A binder for this site on a bacterial DUF5615 domain-containing protein has to cover exposed aromatic rings while satisfying the charged side chains and backbone groups around them. Burying the rings is generally favorable, but polar groups that lose their water need new partners. The binder here was a 113-residue nanobody. All the structures and binding effects below were predicted by computation, and none was measured in a laboratory.

Target sequence: MHFKLDENADPRWRLPLEHAGHFVSTVSEEALSGSDDDVIAKVCLQKRFALITVDQGFAQIIHYPPQQYPGIIVLRHPKPTLAGMRKLIAQIADALNRQSVDGELWIVEPGRIRIHRSQSAPLA

Starting nanobody: QVQLQESGGGLVQAGGSLRLSCAASGNIFSLNNMGWYRQAPGKEREFVAAINTVGATEYADSVKGRFTISRDNAKNTVYLQMNSLKPEDTAVYYCASDDGDYWGQGTQVTVSS

Backbone model:
Amino acid sequence: MHFKLDENADPRWRLPLEHAGHFVSTVSEEALSGSDDDVIAKVCLQKRFALITVDQGFAQIIHYPPQQYPGIIVLRHPKPTLAGMRKLIAQIADALNRQSVDGELWIVEPGRIRIHRSQSAPLA
Amino acid sequence: QVQLQESGGGLVQAGGSLRLSCAASGNIFSLNNMGWYRQAPGKEREFVAAINTVGATEYADSVKGRFTISRDNAKNTVYLQMNSLKPEDTAVYYCASDDGDYWGQGTQVTVSS
Repeated sequence: MHFKLDENADPRWRLPLEHAGHFVSTVSEEALSGSDDDVIAKVCLQKRFALITVDQGFAQIIHYPPQQYPGIIVLRHPKPTLAGMRKLIAQIADALNRQSVDGELWIVEPGRIRIHRSQSAPLA
Repeated sequence: QVQLQESGGGLVQAGGSLRLSCAASGNIFSLNNMGWYRQAPGKEREFVAAINTVGATEYADSVKGRFTISRDNAKNTVYLQMNSLKPEDTAVYYCASDDGDYWGQGTQVTVSS
């Protein structure tokens, strides 16, 4: 699966996802550096990347409806060290063995993942 | 800045093999996923293969089992080993960094019957 780390993320966080066979690109490249949140979101839609971010603004479901995206993952850690953030990324990699992030918002904290699901009411 | 330079293209008979190389300049190669794309005349550029920073690979269905991507981070080089070549593999092959953020100039591969 292909992910985009936004500009506020350290590229070194990606390692557990890459060891699990995923592809992670970063916004520290010149093409997206300094971009606002709406530009980063458009790139993820166009290129079909799931977004990984520390910016809680992406958890605003009215502005970034999760069902329109290949996945929105917001990381939350009270003391964001390299090792701590890599543990959060490892939680994502493990959860992806069991379920898809497509169309969902995941809020990832130490020891848990909160999921806002896209739900369609079945109509007959 | 990243500069990518492909080499190893040429003319080969169907069923033959060819090895492409892509030398990357710059100090961020080990932090980039790398890939190969190709463009035949009159067609859009298409994905061929990719390799992430720790060696996991992905291939287009049309090349699985015939092509192998690899990388040597000490030499800042990515390779594409192309076996069992078909005329349909004729294209300009491009090396790319980070899903197409940076591109090489391309190398021509021509497979004759």

Numbering runs sequentially along each chain and follows no antibody scheme. Each trial made one or more swaps in the parent, meaning the best design up to that point.

The starting model put the binder's Asn33, Ala50, Asn52 and Glu58 around target Phe23, a strand residue. In CDR2, Asn52 also hydrogen-bonded to the backbone of target Glu18 and His22, and Glu58 to target His2. CDR1 reached target Arg14, while CDR3 met target Ser25, Lys47 and Phe49.

Trial 1 put glutamate in place of Asp101 in CDR3. One would expect this variant to bind about as tightly as the parent. The aspartate had formed a salt bridge with target Lys47, and the longer glutamate paired with target Lys4 instead. Trading one lysine for another apparently gained nothing, and the swap was not kept.

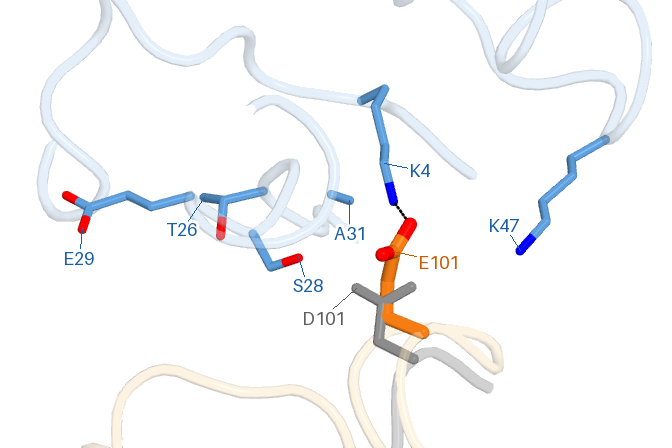
Glutamate in place of Asp101 near target Lys4 and Lys47, with the old side chain gray, the new one orange and target residues blue. Here and below, any dashes link polar atoms that lie close in one sampled model; the text follows the consensus of the predictions, so the two can differ.

Trial 2 combined alanine in place of Glu58 with tryptophan in place of Asp101. The pair left the predicted hold on the target far looser. Neither replacement has a carboxylate, the group that had engaged target His2 and Lys47. The variant could not be placed reliably, and the cost could not be divided between the swaps.

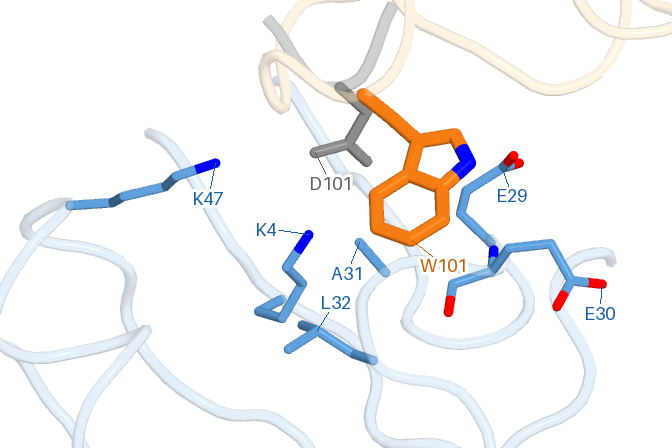
Tryptophan in place of Asp101, overlaid on the parent's pose near target Lys4, Glu29 and Lys47.

Trial 3 put serine in place of Leu31 in CDR1 and arginine in place of Asn52 in CDR2. The model suggested much lower affinity and gave no dependable pose. Leu31 had bonded to target Arg14 through its backbone, which serine could also do in principle. That casts more suspicion on arginine, which is probably too long to reproduce the close hydrogen bonds of Asn52.

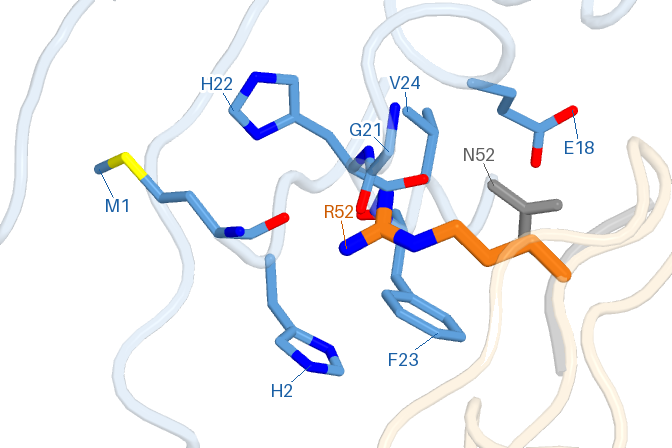
Arginine in place of Asn52, overlaid on the parent's pose near target Glu18, His22 and Phe23.

Trial 4 used valine in place of Thr57 in CDR2 and tyrosine in place of Asp98 in CDR3. Modelled with the target, this variant was seemingly a weaker binder. Position 57 lost its faint contact with target Phe23. Where Asp98 had rested on target Ser25, the tyrosine lay against target His2 and Phe23, and binder Asp99 gained a backbone hydrogen bond to target Lys47. These contacts did not clearly explain the decline.

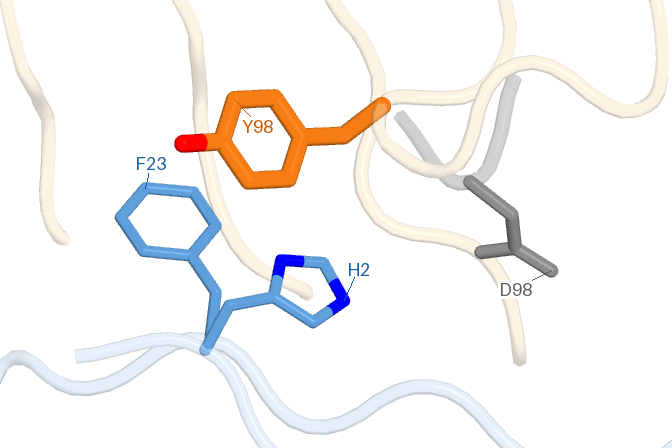
Tyrosine in place of Asp98 beside target His2 and Phe23, with the parent overlaid on the new pose.

Trial 5 tested phenylalanine in place of Glu58 alone. The variant was predicted to be a weaker binder than the parent, and its placement was uncertain. A ring might look like a good neighbor for target Phe23, but it cannot replace the glutamate's hydrogen bond to target His2, which plausibly mattered more.

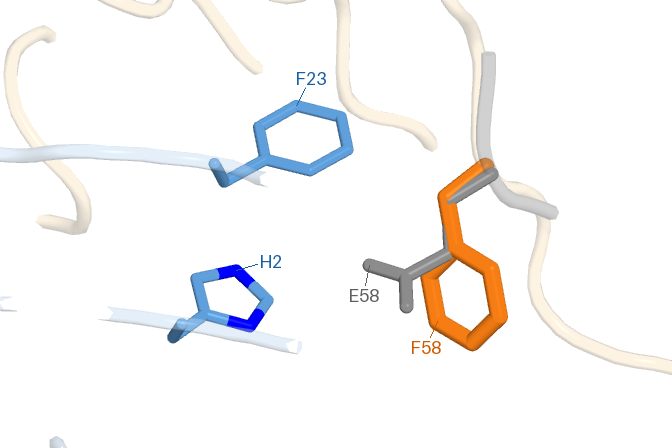
Phenylalanine in place of Glu58, with target His2 and Phe23.

Trial 6 put leucine in place of Ile28, tyrosine in place of both Asn32 and Asp98, and asparagine in place of Tyr102. Carrying these CDR1 and CDR3 swaps, the nanobody was expected to bind much like the parent. Tyr98 again lay against target His2 and Phe23, now hydrogen-bonding to the histidine, and the backbone bond from binder Asp99 to target Lys47 reappeared. Binder positions 28 and 102 lost glancing contacts, while position 32 went from brushing target Arg14 to brushing Glu29. Gains and losses may have cancelled.

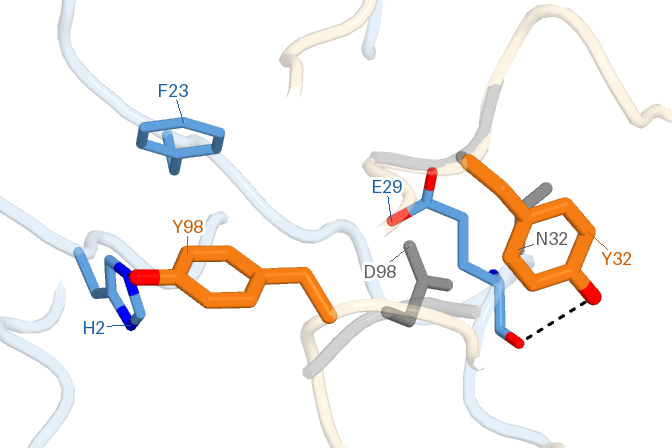
Tyrosines in place of Asp98 and Asn32 near target His2, Phe23 and Glu29, with the parent overlaid on the new pose.

Trial 7 paired glycine in place of Asn33 with serine in place of Glu58. One would expect weaker binding from this variant. Glycine gave up the contact with target Phe23, while serine still touched that ring but no longer bonded to target His2. Binder Asp98 shifted from target Ser25 to His2. New backbone hydrogen bonds from binder Ser30 and Thr53 to target Arg14 and Glu18 apparently did not make up for the trimmed side chains.

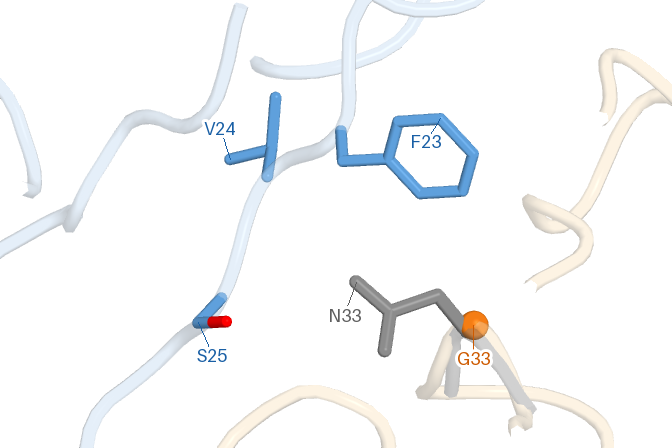
Glycine in place of Asn33, with target Phe23, Val24 and Ser25.

Trial 8 introduced arginine in place of both Leu31 and Tyr102, lysine in place of Ala50, and asparagine in place of Thr53. These left the computed hold about as it was, so the starting design remained the parent. Lys50 kept the contact with target Phe23 and hydrogen-bonded to target His2, while binder Glu58 lost its own bond there, so one partner may have stood in for the other. Binder positions 31 and 53 lost their bonds to target Arg14 and Glu18, Asp98 left target Ser25, and Arg102 found no lasting partner.

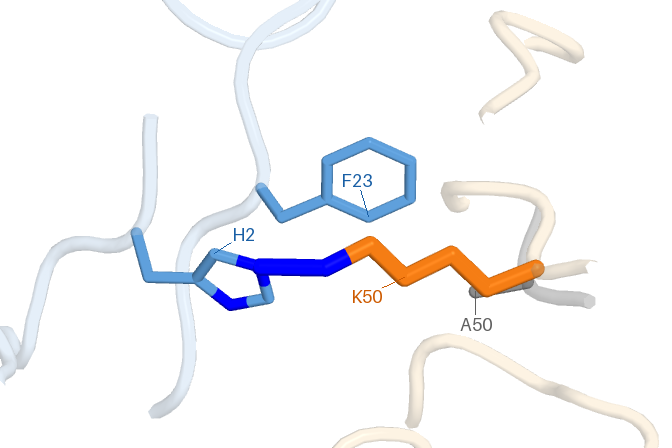
Lysine in place of Ala50, with target His2 and Phe23.

Trial 9 put threonine in place of Ile28, isoleucine in place of Leu31, leucine in place of Asp99 and glutamate in place of Asp101. The model suggested higher affinity, and all four were carried forward. In CDR3, Asp99 had touched only target Phe49, whereas leucine also reached His2, Phe23 and Ser25. A nonpolar side chain is cheaper to bury among rings than a carboxylate, making this a plausible contributor, although it was never tested alone.

Glu101 kept the salt bridge to target Lys47 and added contacts with target Val27 and Ser28, while coming close to the like charge of Glu29. Binder Asp98 gained a hydrogen bond to the backbone of target Thr26. In CDR1, Ile31 preserved the backbone bond to target Arg14, and Thr28 made no consistent contact.

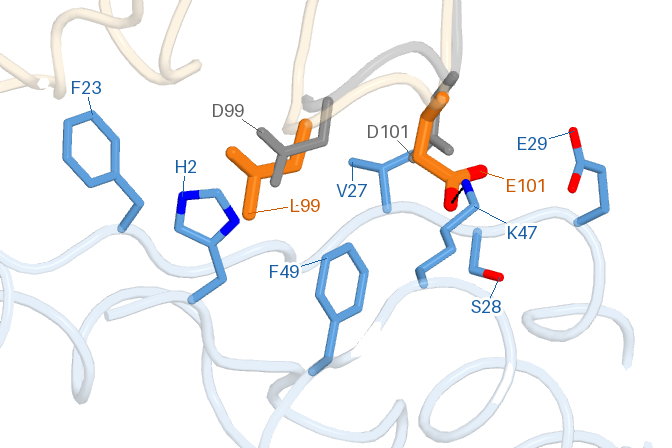
Leucine in place of Asp99 and glutamate in place of Asp101, with target His2, Phe23, Val27, Lys47 and Phe49.

Trial 10 tried valine in place of Tyr102. In the modelled complex it was seemingly no different as a binder, and the tyrosine stayed. Valine lost the ring's contact with target Val27, but binder Glu101 picked up a salt bridge with target Lys4, perhaps compensating.

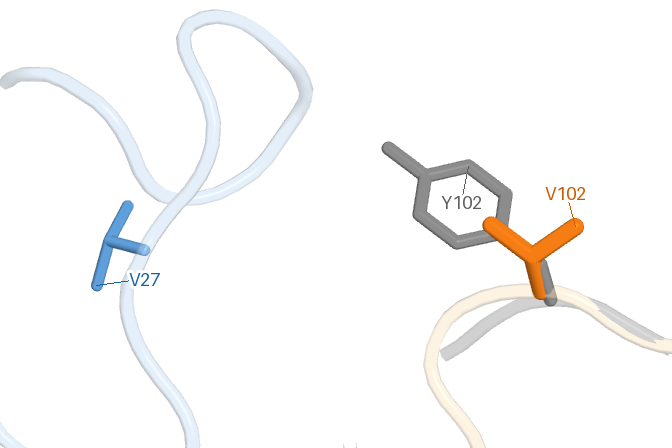
Valine in place of Tyr102, with target Val27.

Trial 11 combined valine in place of Ile51, serine in place of Ala56, and glutamine in place of both Asn52 and Glu101. This was a far weaker predicted binder, with no trustworthy pose. Lengthening residue 52 could have displaced its amide from the target backbone, and neutralizing residue 101 ruled out its salt bridge to target Lys47. The other swaps altered residues beside target Phe23 and Gly21 and may also have contributed.

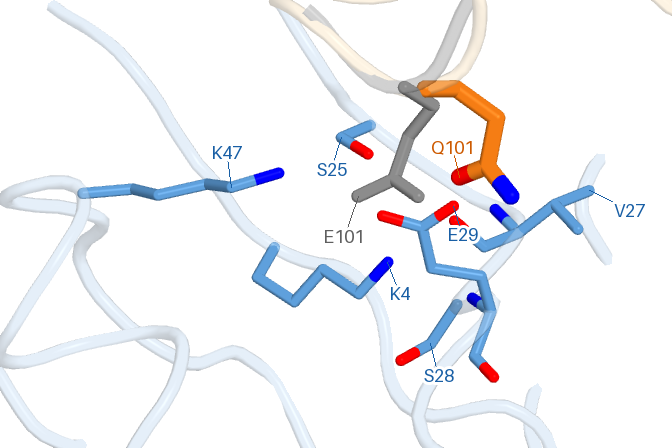
Glutamine in place of Glu101, with target Lys4, Val27, Glu29 and Lys47.

Trial 12 put tyrosine in place of both Asn32 and Asn52. Carrying the two rings, the nanobody was expected to bind far more weakly than the parent, and no convincing complex emerged. Asn32 had only grazed target Arg14, whereas Asn52 had bonded to the backbone of target Glu18 and His22, so position 52 seemed to have more to lose.

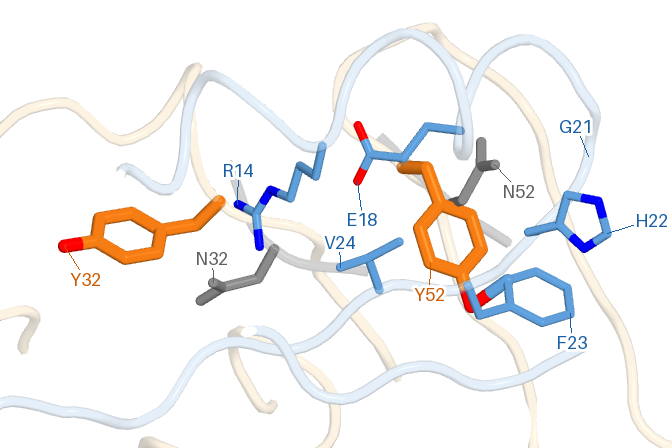
Tyrosines in place of Asn52 and Asn32, with target Arg14, Glu18, His22 and Phe23.

Trial 13 used tyrosine in place of Ala50, leucine in place of Glu58, arginine in place of Asp98 and tryptophan in place of Gly100. One would expect much weaker binding here. The swaps removed the carboxylates that had bonded to target His2 and to the target stretch from Ser25 to Val27, and added bulk where small residues had sat. Without a reliable pose, lost bonds could not be distinguished from crowding.

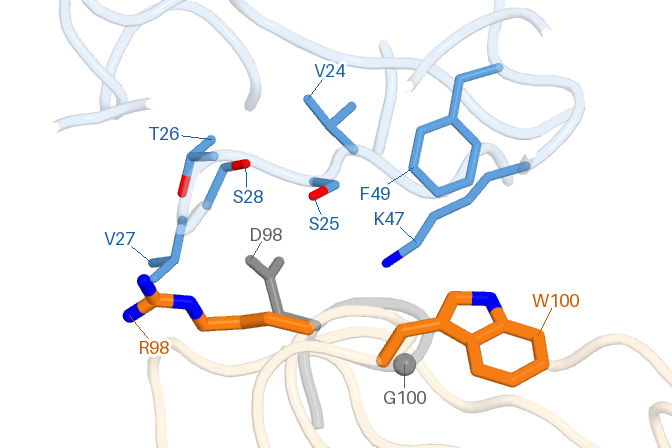
Arginine in place of Asp98 and tryptophan in place of Gly100, overlaid on the parent's pose near target Ser25, Val27, Lys47 and Phe49.

Trial 14 tested tyrosine in place of Asn32 by itself. It left the predicted hold tighter and was carried forward. The ring settled against target Val27, a nonpolar contact that presumably outweighed both the asparagine's faint touch on target Arg14 and the contact binder Glu101 lost with target Ser28. Since trial 12 shared this parent, its large predicted loss could now be traced to adding tyrosine at position 52.

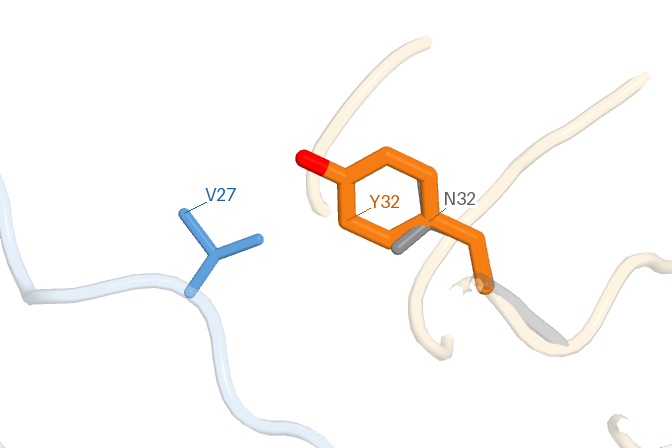
Tyrosine in place of Asn32, with target Val27.

Trial 15 put leucine in place of both Ile31 and Ile51, restoring the original residue at 31. The model suggested higher affinity, and this became the parent. Neither position changed its contacts: 31 still bonded through its backbone to target Arg14, and 51 still skimmed target Phe23. However, binder Ser30 and Thr53 gained backbone hydrogen bonds to target Arg14 and Glu18, respectively. Leucine branches farther from the backbone than isoleucine, so either swap may have let the loops settle differently.

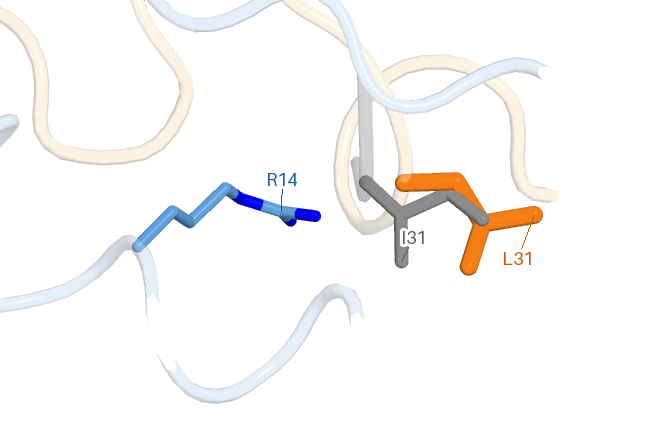
Leucine in place of Ile31, with target Arg14.

Trial 16 tried lysine in place of Glu58. Modelled in the complex, it was seemingly a far weaker binder. Lysine still touched target Phe23 but lost both the hydrogen bond and the packing with target His2, suggesting that an acceptor suits this spot. The effect also spread, as binder Ser30, Tyr32 and Asn52 lost contacts with target Arg14, Val27 and Glu18, respectively.

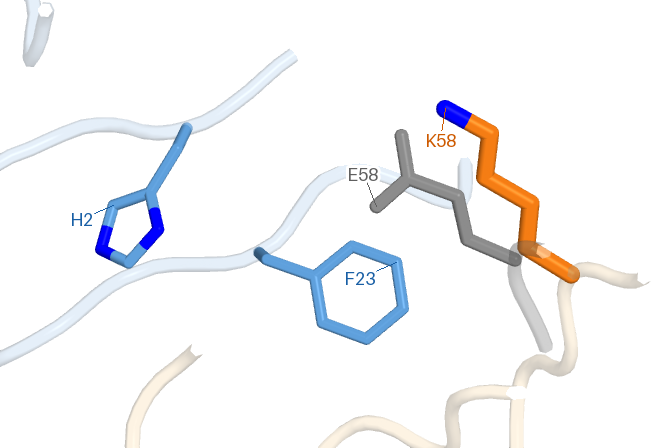
Lysine in place of Glu58, with target His2 and Phe23.

Trial 17 paired serine in place of Leu51 with glutamate in place of Asp98. The variant was computed to be a much weaker binder than the parent. Ser51 stayed marginal to the interface. Glu98 formed a salt bridge with target Arg14 and bonded to target Ser25 and Thr26, but lacked the aspartate's contacts with target Val27. Meanwhile, binder Ser30, Tyr32 and Asn33 lost contacts with target Arg14, Val27 and Phe23. Either the longer acid or poorer internal packing at 51 could have unsettled CDR1.

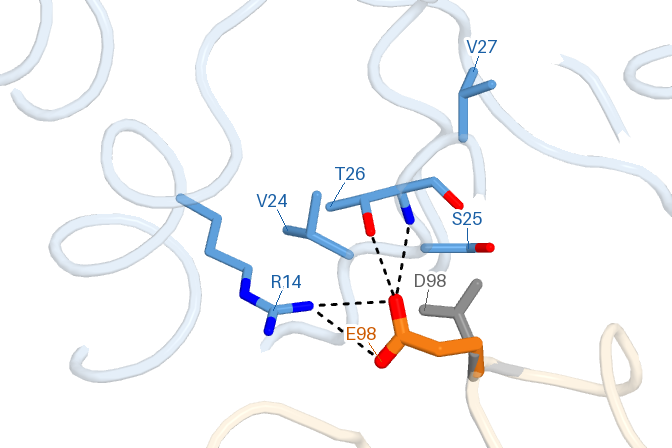
Glutamate in place of Asp98, with target Arg14, Ser25, Thr26 and Val27.

Trial 18 put serine in place of Leu31, isoleucine in place of Asn33, lysine in place of Thr53 and histidine in place of Val54. Carrying these, the nanobody was predicted to bind far more weakly and could not be positioned with confidence. Isoleucine cannot make the side-chain bond that Asn33 had formed with the backbone of target Val24. The larger residues at 53 and 54 may also have fitted poorly against target Glu18 and His19, despite the lysine's complementary charge.

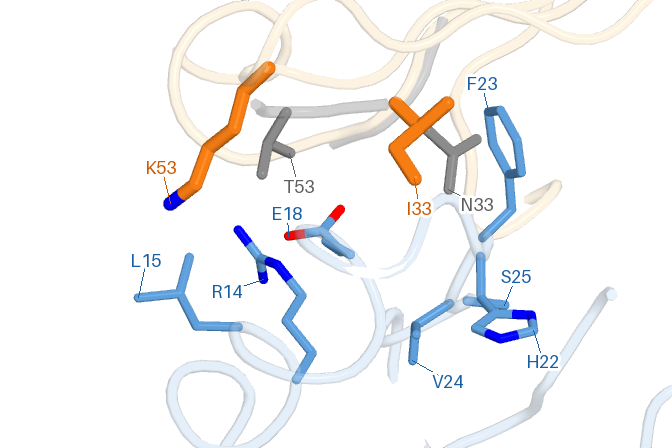
Isoleucine in place of Asn33 and lysine in place of Thr53, overlaid on the parent's pose near target Glu18, Phe23 and Val24.

The best design overall came from trial 15: QVQLQESGGGLVQAGGSLRLSCAASGNTFSLYNMGWYRQAPGKEREFVAALNTVGATEYADSVKGRFTISRDNAKNTVYLQMNSLKPEDTAVYYCASDLGEYWGQGTQVTVSS

It differed from the start by Thr28, Tyr32, Leu51, Leu99 and Glu101. It was predicted to bind far better than the starting nanobody, though confidence in its modelled interface was only moderate.

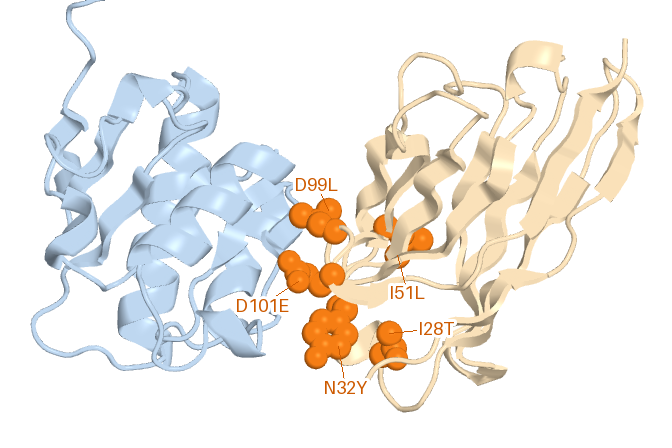
The final complex, with the target pale blue, the binder pale orange and side chains that differ from the start shown as orange spheres.

For this target, the predictions favor a binder that surrounds target Phe23 and makes closely fitted hydrogen bonds nearby. The best-supported choices are the binder's Asn52, a short amide facing the target backbone, and Glu58, an acid facing target His2. Every variant that replaced either fared worse. Binder Tyr32 against target Val27 also helped on its own.

With less direct evidence, the predictions favor a nonpolar Leu99 among the target's rings, short polar Asn33 and Asp98 along target Val24 to Val27, compact Thr53 and Val54 against the target helix, and an acid at 101 near target Lys47. Binder positions 30 and 31 reach target Arg14 through their backbone, while 28 and 102 appear tolerant. The changes to avoid are enlarging residue 52, removing or reversing the charge at 58, and adding a salt bridge or an aromatic contact at the expense of the surrounding fit.